# An antibody Fv against a heavy-metal-associated domain

The target is a heavy-metal-associated domain-containing protein from Candidatus Onthousia: MKIKYNVSNMHCTGCENRIKNSLKMIKGVKSVLADYNTGEVIVELKNEKVSEKIKELLNNLEFPVTSEEIVK

The starting Fv, with heavy chain (HC) and light chain (LC) each numbered sequentially: VH: QVQLQQSGPEDVKPGASVKISCKASGYSFDEYYGPSNWVKQSPGKGLEWLAHINVKGGAYYNPSLKSRATLTVDKSSSTVYLELRSLTSEDSSVYYCARVDRLYYAGAFAYWGQGTTVTVSS VL: DIVMTQTPSSLPVSLGDQASISCRSSQSLSLDGSNSALEWYLQKPGQSPKLLIYKASNLASGVPDRFSGSGSGTDFTLKISRVEAEDLGIYYCFQSYDSPKTFGAGTKLELK

Predicted starting complex, target first:
């Protein structure tokens, strides 16, 4: 499944890089896209349980999630 | 061909504000709309990055602006505005808008406006 | 802030010379194993800056192949294999890695 997270505080390609590298380390994450142009982080994940870990990590990296949606 | 057209030169007094526009043309708006950036070039000096605004209106400002700037976007006209307030002679510069093209150039400034000269004279 | 140190500040050349410009960053600009958030711009007299190279080594569309970029981490180089008159101007390196984004001080490529 894919979820799109809208985050704040992502301003640069280094921010994108930190998000991608950190989220890839979560068990059950298959792929990560991050784009500071939109503030969007798109993650392919095994199941919904992985989503809570993703949101927690984004908050701890100081990229708080403001909204999310399942990508059709 | 993508083009960025900036508003004309401004000659103002210290303490005034200016609002510079940057209009994109020559492409499908939604396809190439990336973060808009502003860059300052003072006479005889190099380039300084000032700020950007993303496609959702999220902006980030160089602290050197000391909260004197505001970026806004009008998506219907493909125009971004930079407002600079409380101007001093140190703000006399050429101001460039530049756009990122995320499709082809990652975070690089692929397109540049012609520049807007701001002169602050007492 | 990431400090970008560009050398030399002025580079006098004859047409047909090879030119080399160095840029060093105070922090790593690495994005992945092979990409860096490092760009090169050329500003010709009386003109806006123009993108030459993105991600340290990729030529922008329409840029002649006599231009090349190399480097990773904190050390980057722009080379021109055979300088032409249209190449004269001021070259800036730029880091797009972290905000505030920052330019080098510039290198003026000029005729001897």
């Amino acid at each position: 499944m894919k979820i799109k997270y809208n985050v704040s505080n992502m301003h640069c390609t280094g921010c994108e890089n930190r998000i991608k590298n950190s989220l890839k380390m979560i068990k059950g994450v298959k792929s990560v896209l991050a784009d500071y142009n939109t503030g969007e982080v798109i993650v392919e994940l095994k199941n919904e349980k992985v989503s809570e870990k993703i949101k927690e990590l984004l908050n701890n990296l100081e990229f708080p999630v403001t909204s999310e949606e399942i990508v059709k | 061909q993508v083009q960025l057209q900036q508003s004309g030169p401004e000659d103002v007094k210290p303490g005034a504000s200016v609002k510079i526009s940057c209009k994109a043309s020559g492409y499908s708006f939604d396809e190439y709309y990336g973060p808009s950036n502003w860059v300052k070039q003072s006479p005889g000096k190099g380039l300084e990055w000032l700020a950007h605004i993303n496609v959702k209106g999220g902006a980030y400002y160089n602290p050197s602006l000391k909260s004197r700037a505001t970026l806004t976007v009008d998506k219907s006209s493909s125009t971004v505005y930079l407002e600079l307030r409380s101007l001093t002679s140190e703000d006399s510069s050429v101001y460039y808008c530049a756009r990122v093209d995320r499709l082809y150039y990652a975070g690089a400034f692929a397109y540049w406006g012609q520049g807007t000269t701001v002169t602050v004279s007492s | 802030d990431i400090v970008m140190t560009q050398t030399p500040s002025s580079l006098p050349v004859s047409l047909g010379d090879q030119a080399s410009i160095s840029c060093r960053s105070s922090q790593s600009l690495s994005l992945d194993g092979s990409n860096s958030a490092l760009e090169w711009y050329l500003q010709k007299p009386g003109q806006s800056p123009k993108l030459l190279i993105y991600k340290a080594s990729n030529l922008a569309s329409g840029v002649p192949d006599r231009f090349s970029g190399s480097g990773s981490g904190t050390d980057f180089t722009l080379k021109i294999s055979r300088v032409e008159a249209e190449d004269l101007g001021i070259y800036y390196c730029f880091q797009s890695y972290d905000s505030p984004k920052t330019f080098g001080a510039g290198t003026k490529l000029e005729l001897k």

All structures and binding effects here are computed and would need confirming by experiment.

## HC A59T

If HC A59T is tested, it should come out level with the starting design, which remains the running best. Neither alanine nor threonine at this CDR-H2 position keeps hold of the target, so the added hydroxyl and methyl have no obvious partner.

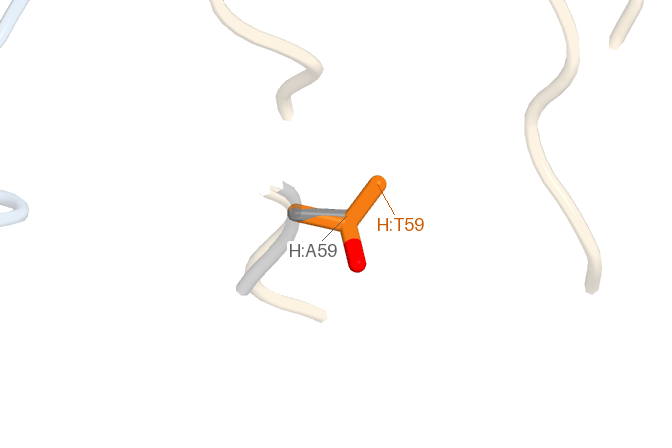
HC A59T has no target residue close enough to draw; close-ups show old side chains in gray, new ones in orange and target residues in blue. In every panel, a dashed line is a polar contact in that particular model; only those that persist from model to model count as bonds in the text.

## HC G34L and HC G107P

Engineered into the running best, HC G34L and G107P are predicted to loosen binding. HC Gly34 in CDR-H1 grazes target Asn37, and HC Gly107 in CDR-H3 grazes target Thr13 and Tyr36. The mutant cannot be docked reliably, so its contacts are unknown. Leucine's bulk or proline's rigidity could be responsible.

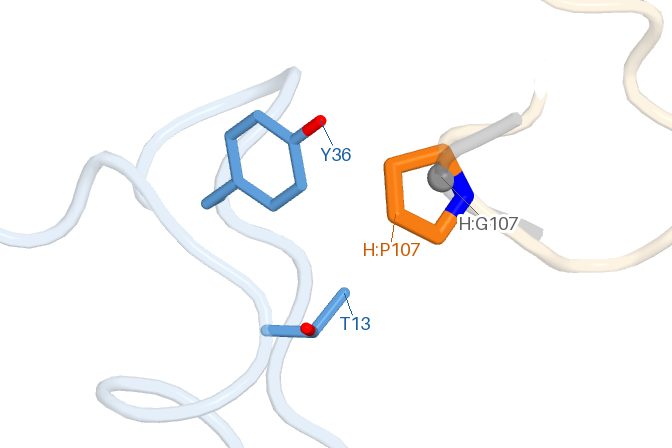
HC G107P with target Thr13 and Tyr36.

## HC D30T and HC A59T

In the HC D30T/A59T mutant, modelled binding is stronger, and it becomes the running best. Neither position contacts the target steadily, before or after. Since A59T alone made no difference, I infer that replacing the CDR-H1 aspartate matters, alone or in combination, but the contacts do not show why.

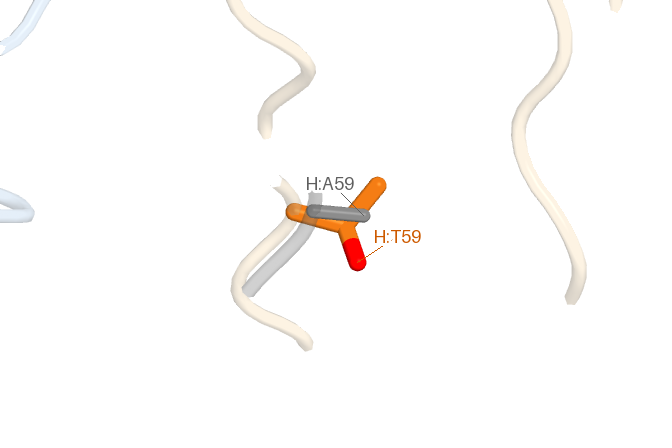
HC A59T, with no target residue near enough to draw.

## HC N54L and LC S96H

HC N54L with LC S96H: a better predicted binder, and both mutations are kept. HC Leu54 trades asparagine's hydrogen bond to the target Tyr36 backbone for packing against Tyr36, and still touches Asn37. In CDR-L3, LC Ser96 held target Thr13 through a backbone hydrogen bond; histidine adds further hydrogen bonding and packing.

Elsewhere, HC His52 and HC Lys56 gain hydrogen bonds to target His11 and the Thr38 backbone. HC Arg102 loses its salt bridge to target Glu16, and LC Lys101 its bond to the His11 backbone. Either mutation could drive the net gain.

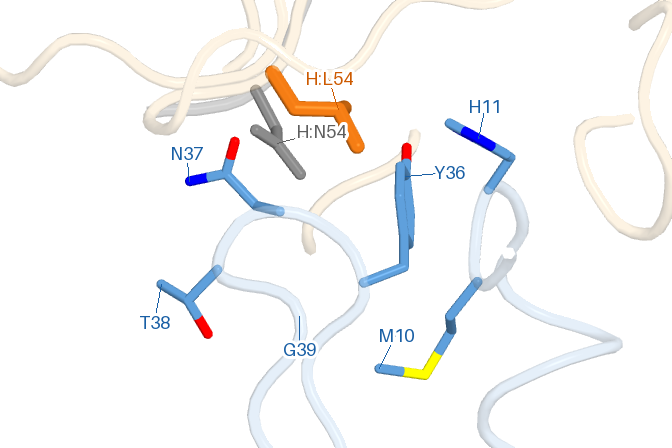
HC N54L beside target His11, Tyr36, Asn37 and Thr38.

## LC P100T

Evaluated computationally, LC P100T helps binding and joins the running best. This CDR-L3 position has no steady target contact in either form. However, the hydrogen bond to the target His11 backbone passes from LC Ser99 to LC Lys101, while HC Pro35 leaves target Tyr36. Removing the proline may let the loop settle more favorably.

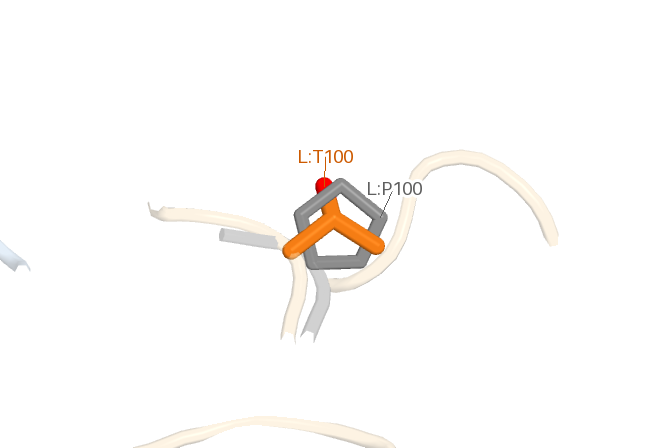
LC P100T, with no target residue within drawing range.

## HC P35R and HC L54F

HC P35R and L54F, applied to this binder, yield a far looser predicted complex. HC Pro35 simply rests on target Asn37, whereas arginine hydrogen-bonds to His11 and the Met10 and Tyr36 backbones. HC Phe54 lies on target Thr38 instead of Tyr36.

Meanwhile, HC Val55 loses its main-chain bond with target Asn37, and HC Lys56 its bonds to Asn6 and the Thr38 backbone. The larger side chains probably displace CDR-H2, costing more than the new bonds repay.

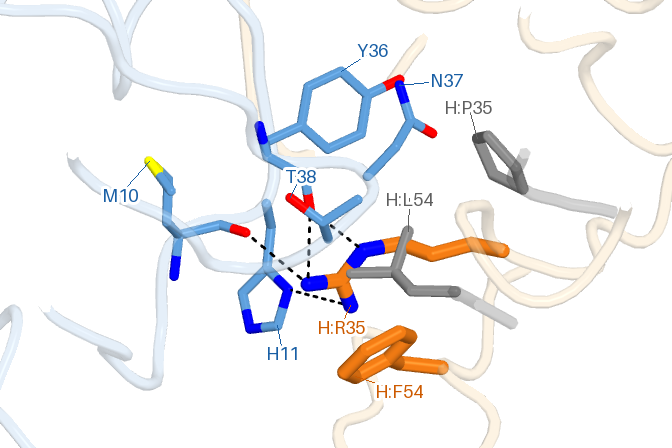
HC P35R and L54F among target Met10, His11, Tyr36, Asn37 and Thr38.

## LC S30E and LC H96E

If LC S30E and H96E are tested together, they should fall behind the running best. Position 30 in CDR-L1 only brushes target Asn17 with either side chain. LC Glu96 keeps the backbone bonds and packing at target Thr13, but swaps histidine's additional bond there for one to Tyr36. Adding negative charge near a surface bearing Glu16 and Asp35 may also be costly.

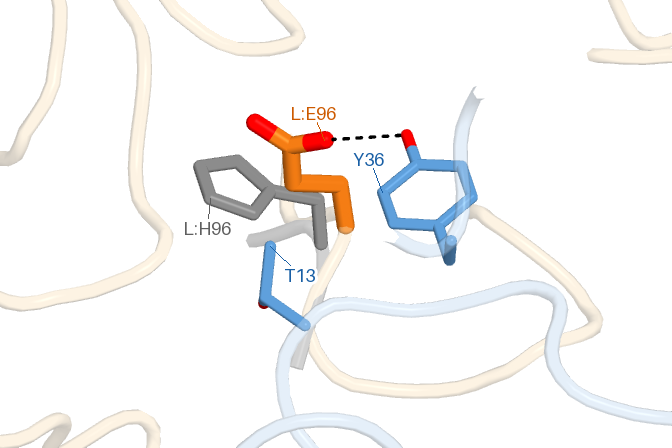
LC H96E with target Thr13 and Tyr36.

## LC L31Y and LC H96S

Introduced into the running best, LC L31Y and H96S loosen modelled binding. LC Tyr31 covers target Thr13 and Asn17 as leucine did. Returning to LC Ser96 preserves the backbone bonds to Thr13 but sheds histidine's packing and additional bond, even as LC Ala37 and LC Tyr97 move onto Thr13. This fits a useful role for histidine, although L31Y could also contribute.

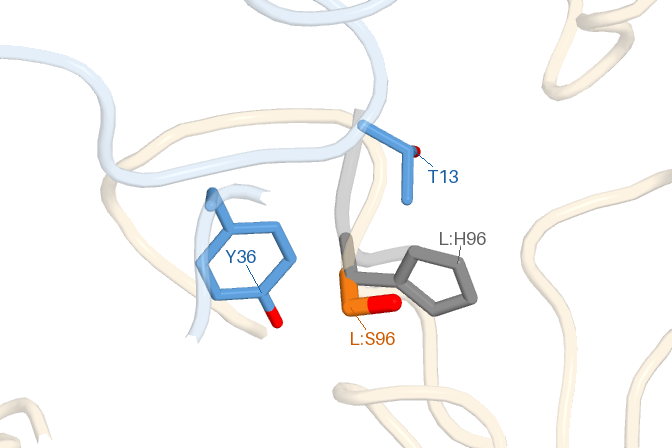
LC H96S beside target Thr13 and Tyr36.

## LC L31K and LC Y97L

In the LC L31K/Y97L mutant, the predicted association is weaker than in the running best. LC Leu97 retains tyrosine's packing and main-chain bond at target Gly14. LC Lys31, however, abandons leucine's seat on target Thr13 and Asn17, and neighboring LC Asp32 loses Asn17 and its salt bridge to Lys20. A flexible, charged side chain may anchor CDR-L1 poorly.

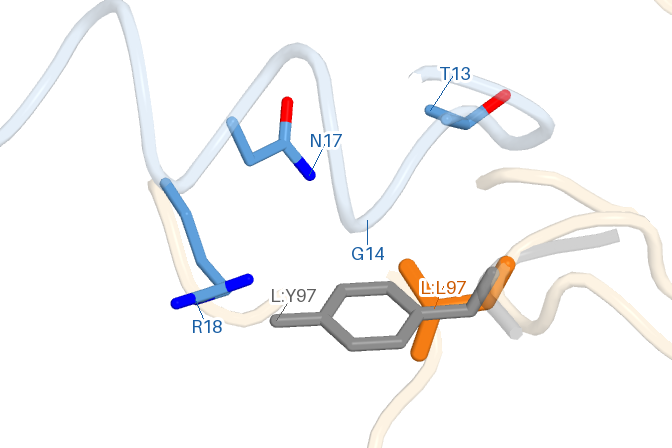
LC Y97L near target Thr13, Gly14, Asn17 and Arg18.

## HC L54R and LC S30P

HC L54R with LC S30P: a worse binder by prediction. LC Pro30 picks up a backbone hydrogen bond with target Asn17. HC Arg54 exchanges leucine's packing on target Tyr36 for bonds to the Met10 and Tyr36 backbones, and lies against Asn37 and Thr38.

HC Val55 and HC Lys56 lose the same hydrogen bonds as in the Phe54 mutant. That repetition suggests a large residue here unseats CDR-H2, though neither substitution was tried alone.

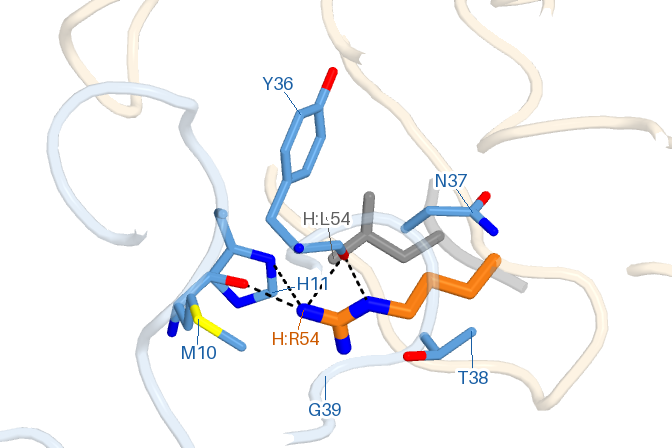
HC L54R with target Met10, Tyr36, Asn37 and Thr38.

## HC Y60E and LC D32W

When modelled together, HC Y60E and LC D32W hurt binding. HC Glu60 still touches target His11, but without an aromatic ring. LC Trp32 keeps the backbone bond to target Asn17 and spreads over Lys20, Asn21 and Lys24, forfeiting aspartate's salt bridge to Lys20. That polar helical face plausibly prefers a complementary charge to a larger surface.

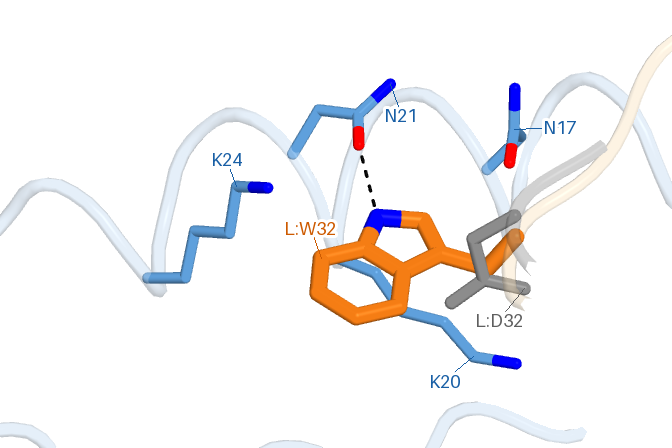
LC D32W against target Asn17, Lys20, Asn21 and Lys24.

## HC Y60P and HC A106V

HC Y60P and A106V, applied to the running best, yield a much looser binder in the prediction. In CDR-H3, HC Ala106 skims target Tyr36 and Asn37, while valine skims Thr13 instead. HC Pro60 still meets target His11, but HC His52 loses its bond to His11 and HC Lys56 its bond to the Thr38 backbone. Proline may distort CDR-H2, though valine's share is unresolved.

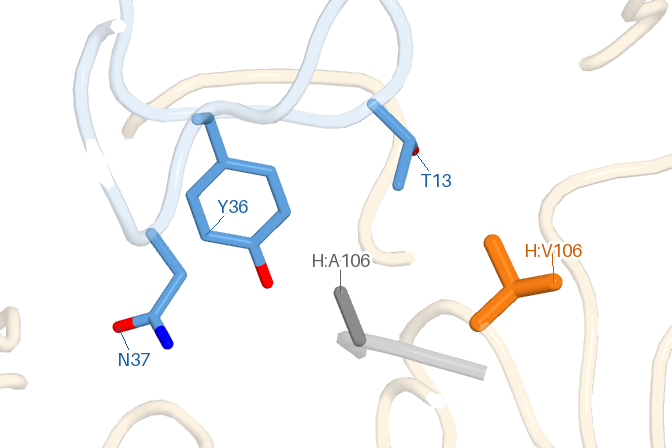
HC A106V near target Thr13, Tyr36 and Asn37.

## HC Y60M and LC Y97W

If HC Y60M and LC Y97W are tested together, they should trail the running best. HC Met60 still lies against target His11, and LC Trp97 retains both the packing and the main-chain bond at target Gly14. The contacts do not explain the decline, although every mutant that replaces either tyrosine fares worse.

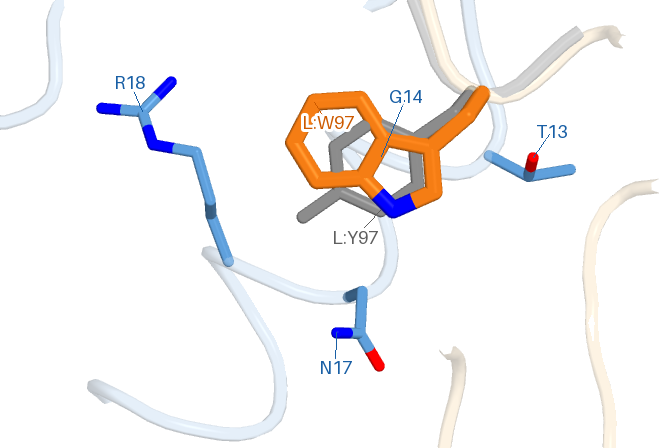
LC Y97W with target Thr13, Gly14, Asn17 and Arg18.

## HC G107N and LC S99Y

Built into the running best, HC G107N and LC S99Y are expected to tighten binding, and both are carried forward. Where HC Gly107 only grazed target Tyr36, asparagine packs against it and hydrogen-bonds to Thr13, Glu16 and Asn37. Its amide can both donate and accept, which suits this polar site.

LC Ser99 hardly reached the target, whereas tyrosine lies across Asn9, His11, Cys12 and Cys15 and bonds to Asn9's side chain and backbone. HC Arg102 regains its salt bridge to target Glu16 and bonds to the Ala34 backbone, although LC Asp32 lets go of Lys20. Both mutations seem to fill underused space, but their contributions cannot be separated.

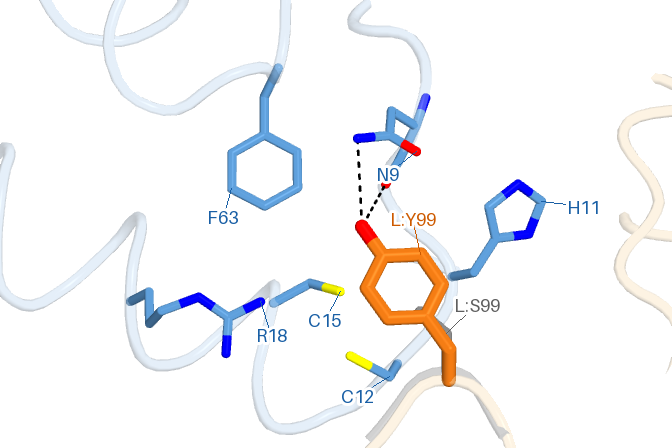
LC S99Y with target Asn9, His11, Cys12 and Cys15.

## LC A37H and LC K101L

In the LC A37H/K101L mutant, computed binding is far weaker than in the running best. LC His37 in CDR-L1 touches target Thr13 as alanine did, but LC Leu101 cannot supply lysine's hydrogen bond to the target His11 backbone. HC Asn107 also loses its bonds to Thr13 and Glu16, and HC Arg102 its bond to Ala34. Crowding around Thr13, loss of the lysine, or both may be responsible.

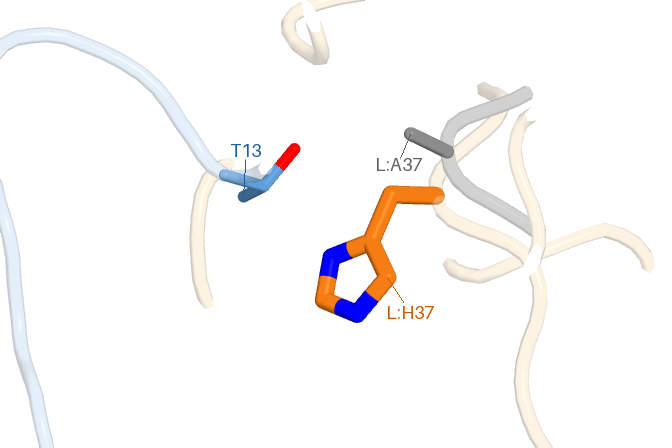
LC A37H against target Thr13.

## What the target wants

The best design carries HC D30T, N54L, A59T and G107N with LC S96H, S99Y and P100T. It is predicted to bind far better than the start, with a confidently modelled interface.

Its sequence is: VH: QVQLQQSGPEDVKPGASVKISCKASGYSFTEYYGPSNWVKQSPGKGLEWLAHILVKGGTYYNPSLKSRATLTVDKSSSTVYLELRSLTSEDSSVYYCARVDRLYYANAFAYWGQGTTVTVSS VL: DIVMTQTPSSLPVSLGDQASISCRSSQSLSLDGSNSALEWYLQKPGQSPKLLIYKASNLASGVPDRFSGSGSGTDFTLKISRVEAEDLGIYYCFQHYDYTKTFGAGTKLELK

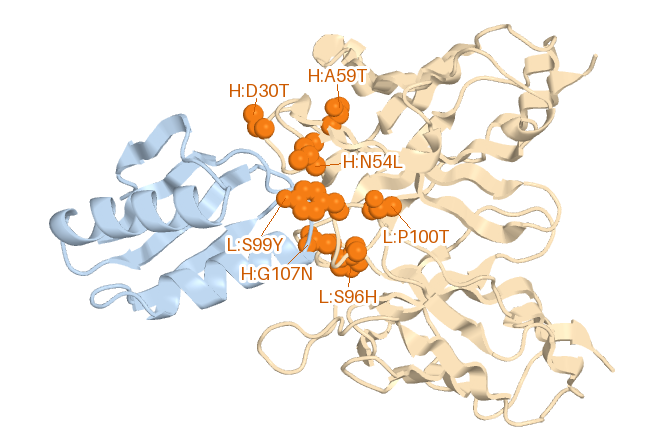
The final complex, with the target pale blue, the binder pale orange and side chains that differ from the start as orange spheres.

The predictions favor close coverage of the target's Asn9–Cys12 loop and the helix that follows, using aromatic residues at HC Tyr60, LC His96, LC Tyr97 and LC Tyr99, hydrophobic LC Leu31 and small LC Ala37. At the target's Tyr36–Thr38 loop, they favor medium-sized, hydrophobic HC Leu54, the main-chain bond from HC Val55, and a compact amide at HC Asn107.

They also favor keeping the polar pairings: HC Lys56 with target Asn6 and Glu40, HC Arg102 with Glu16 and Asp35, LC Asp32 with the helical lysines, and LC Lys101 with the His11 backbone. Away from the target, threonines at HC 30 and LC 100 appear helpful.

Mostly on the evidence of paired mutations, the predictions argue against bulk at HC 35, HC 54 and LC 37, proline at HC 60 or HC 107, and charge at LC 31 or LC 96. New contacts seem worthwhile chiefly when the surrounding hydrogen-bond network survives.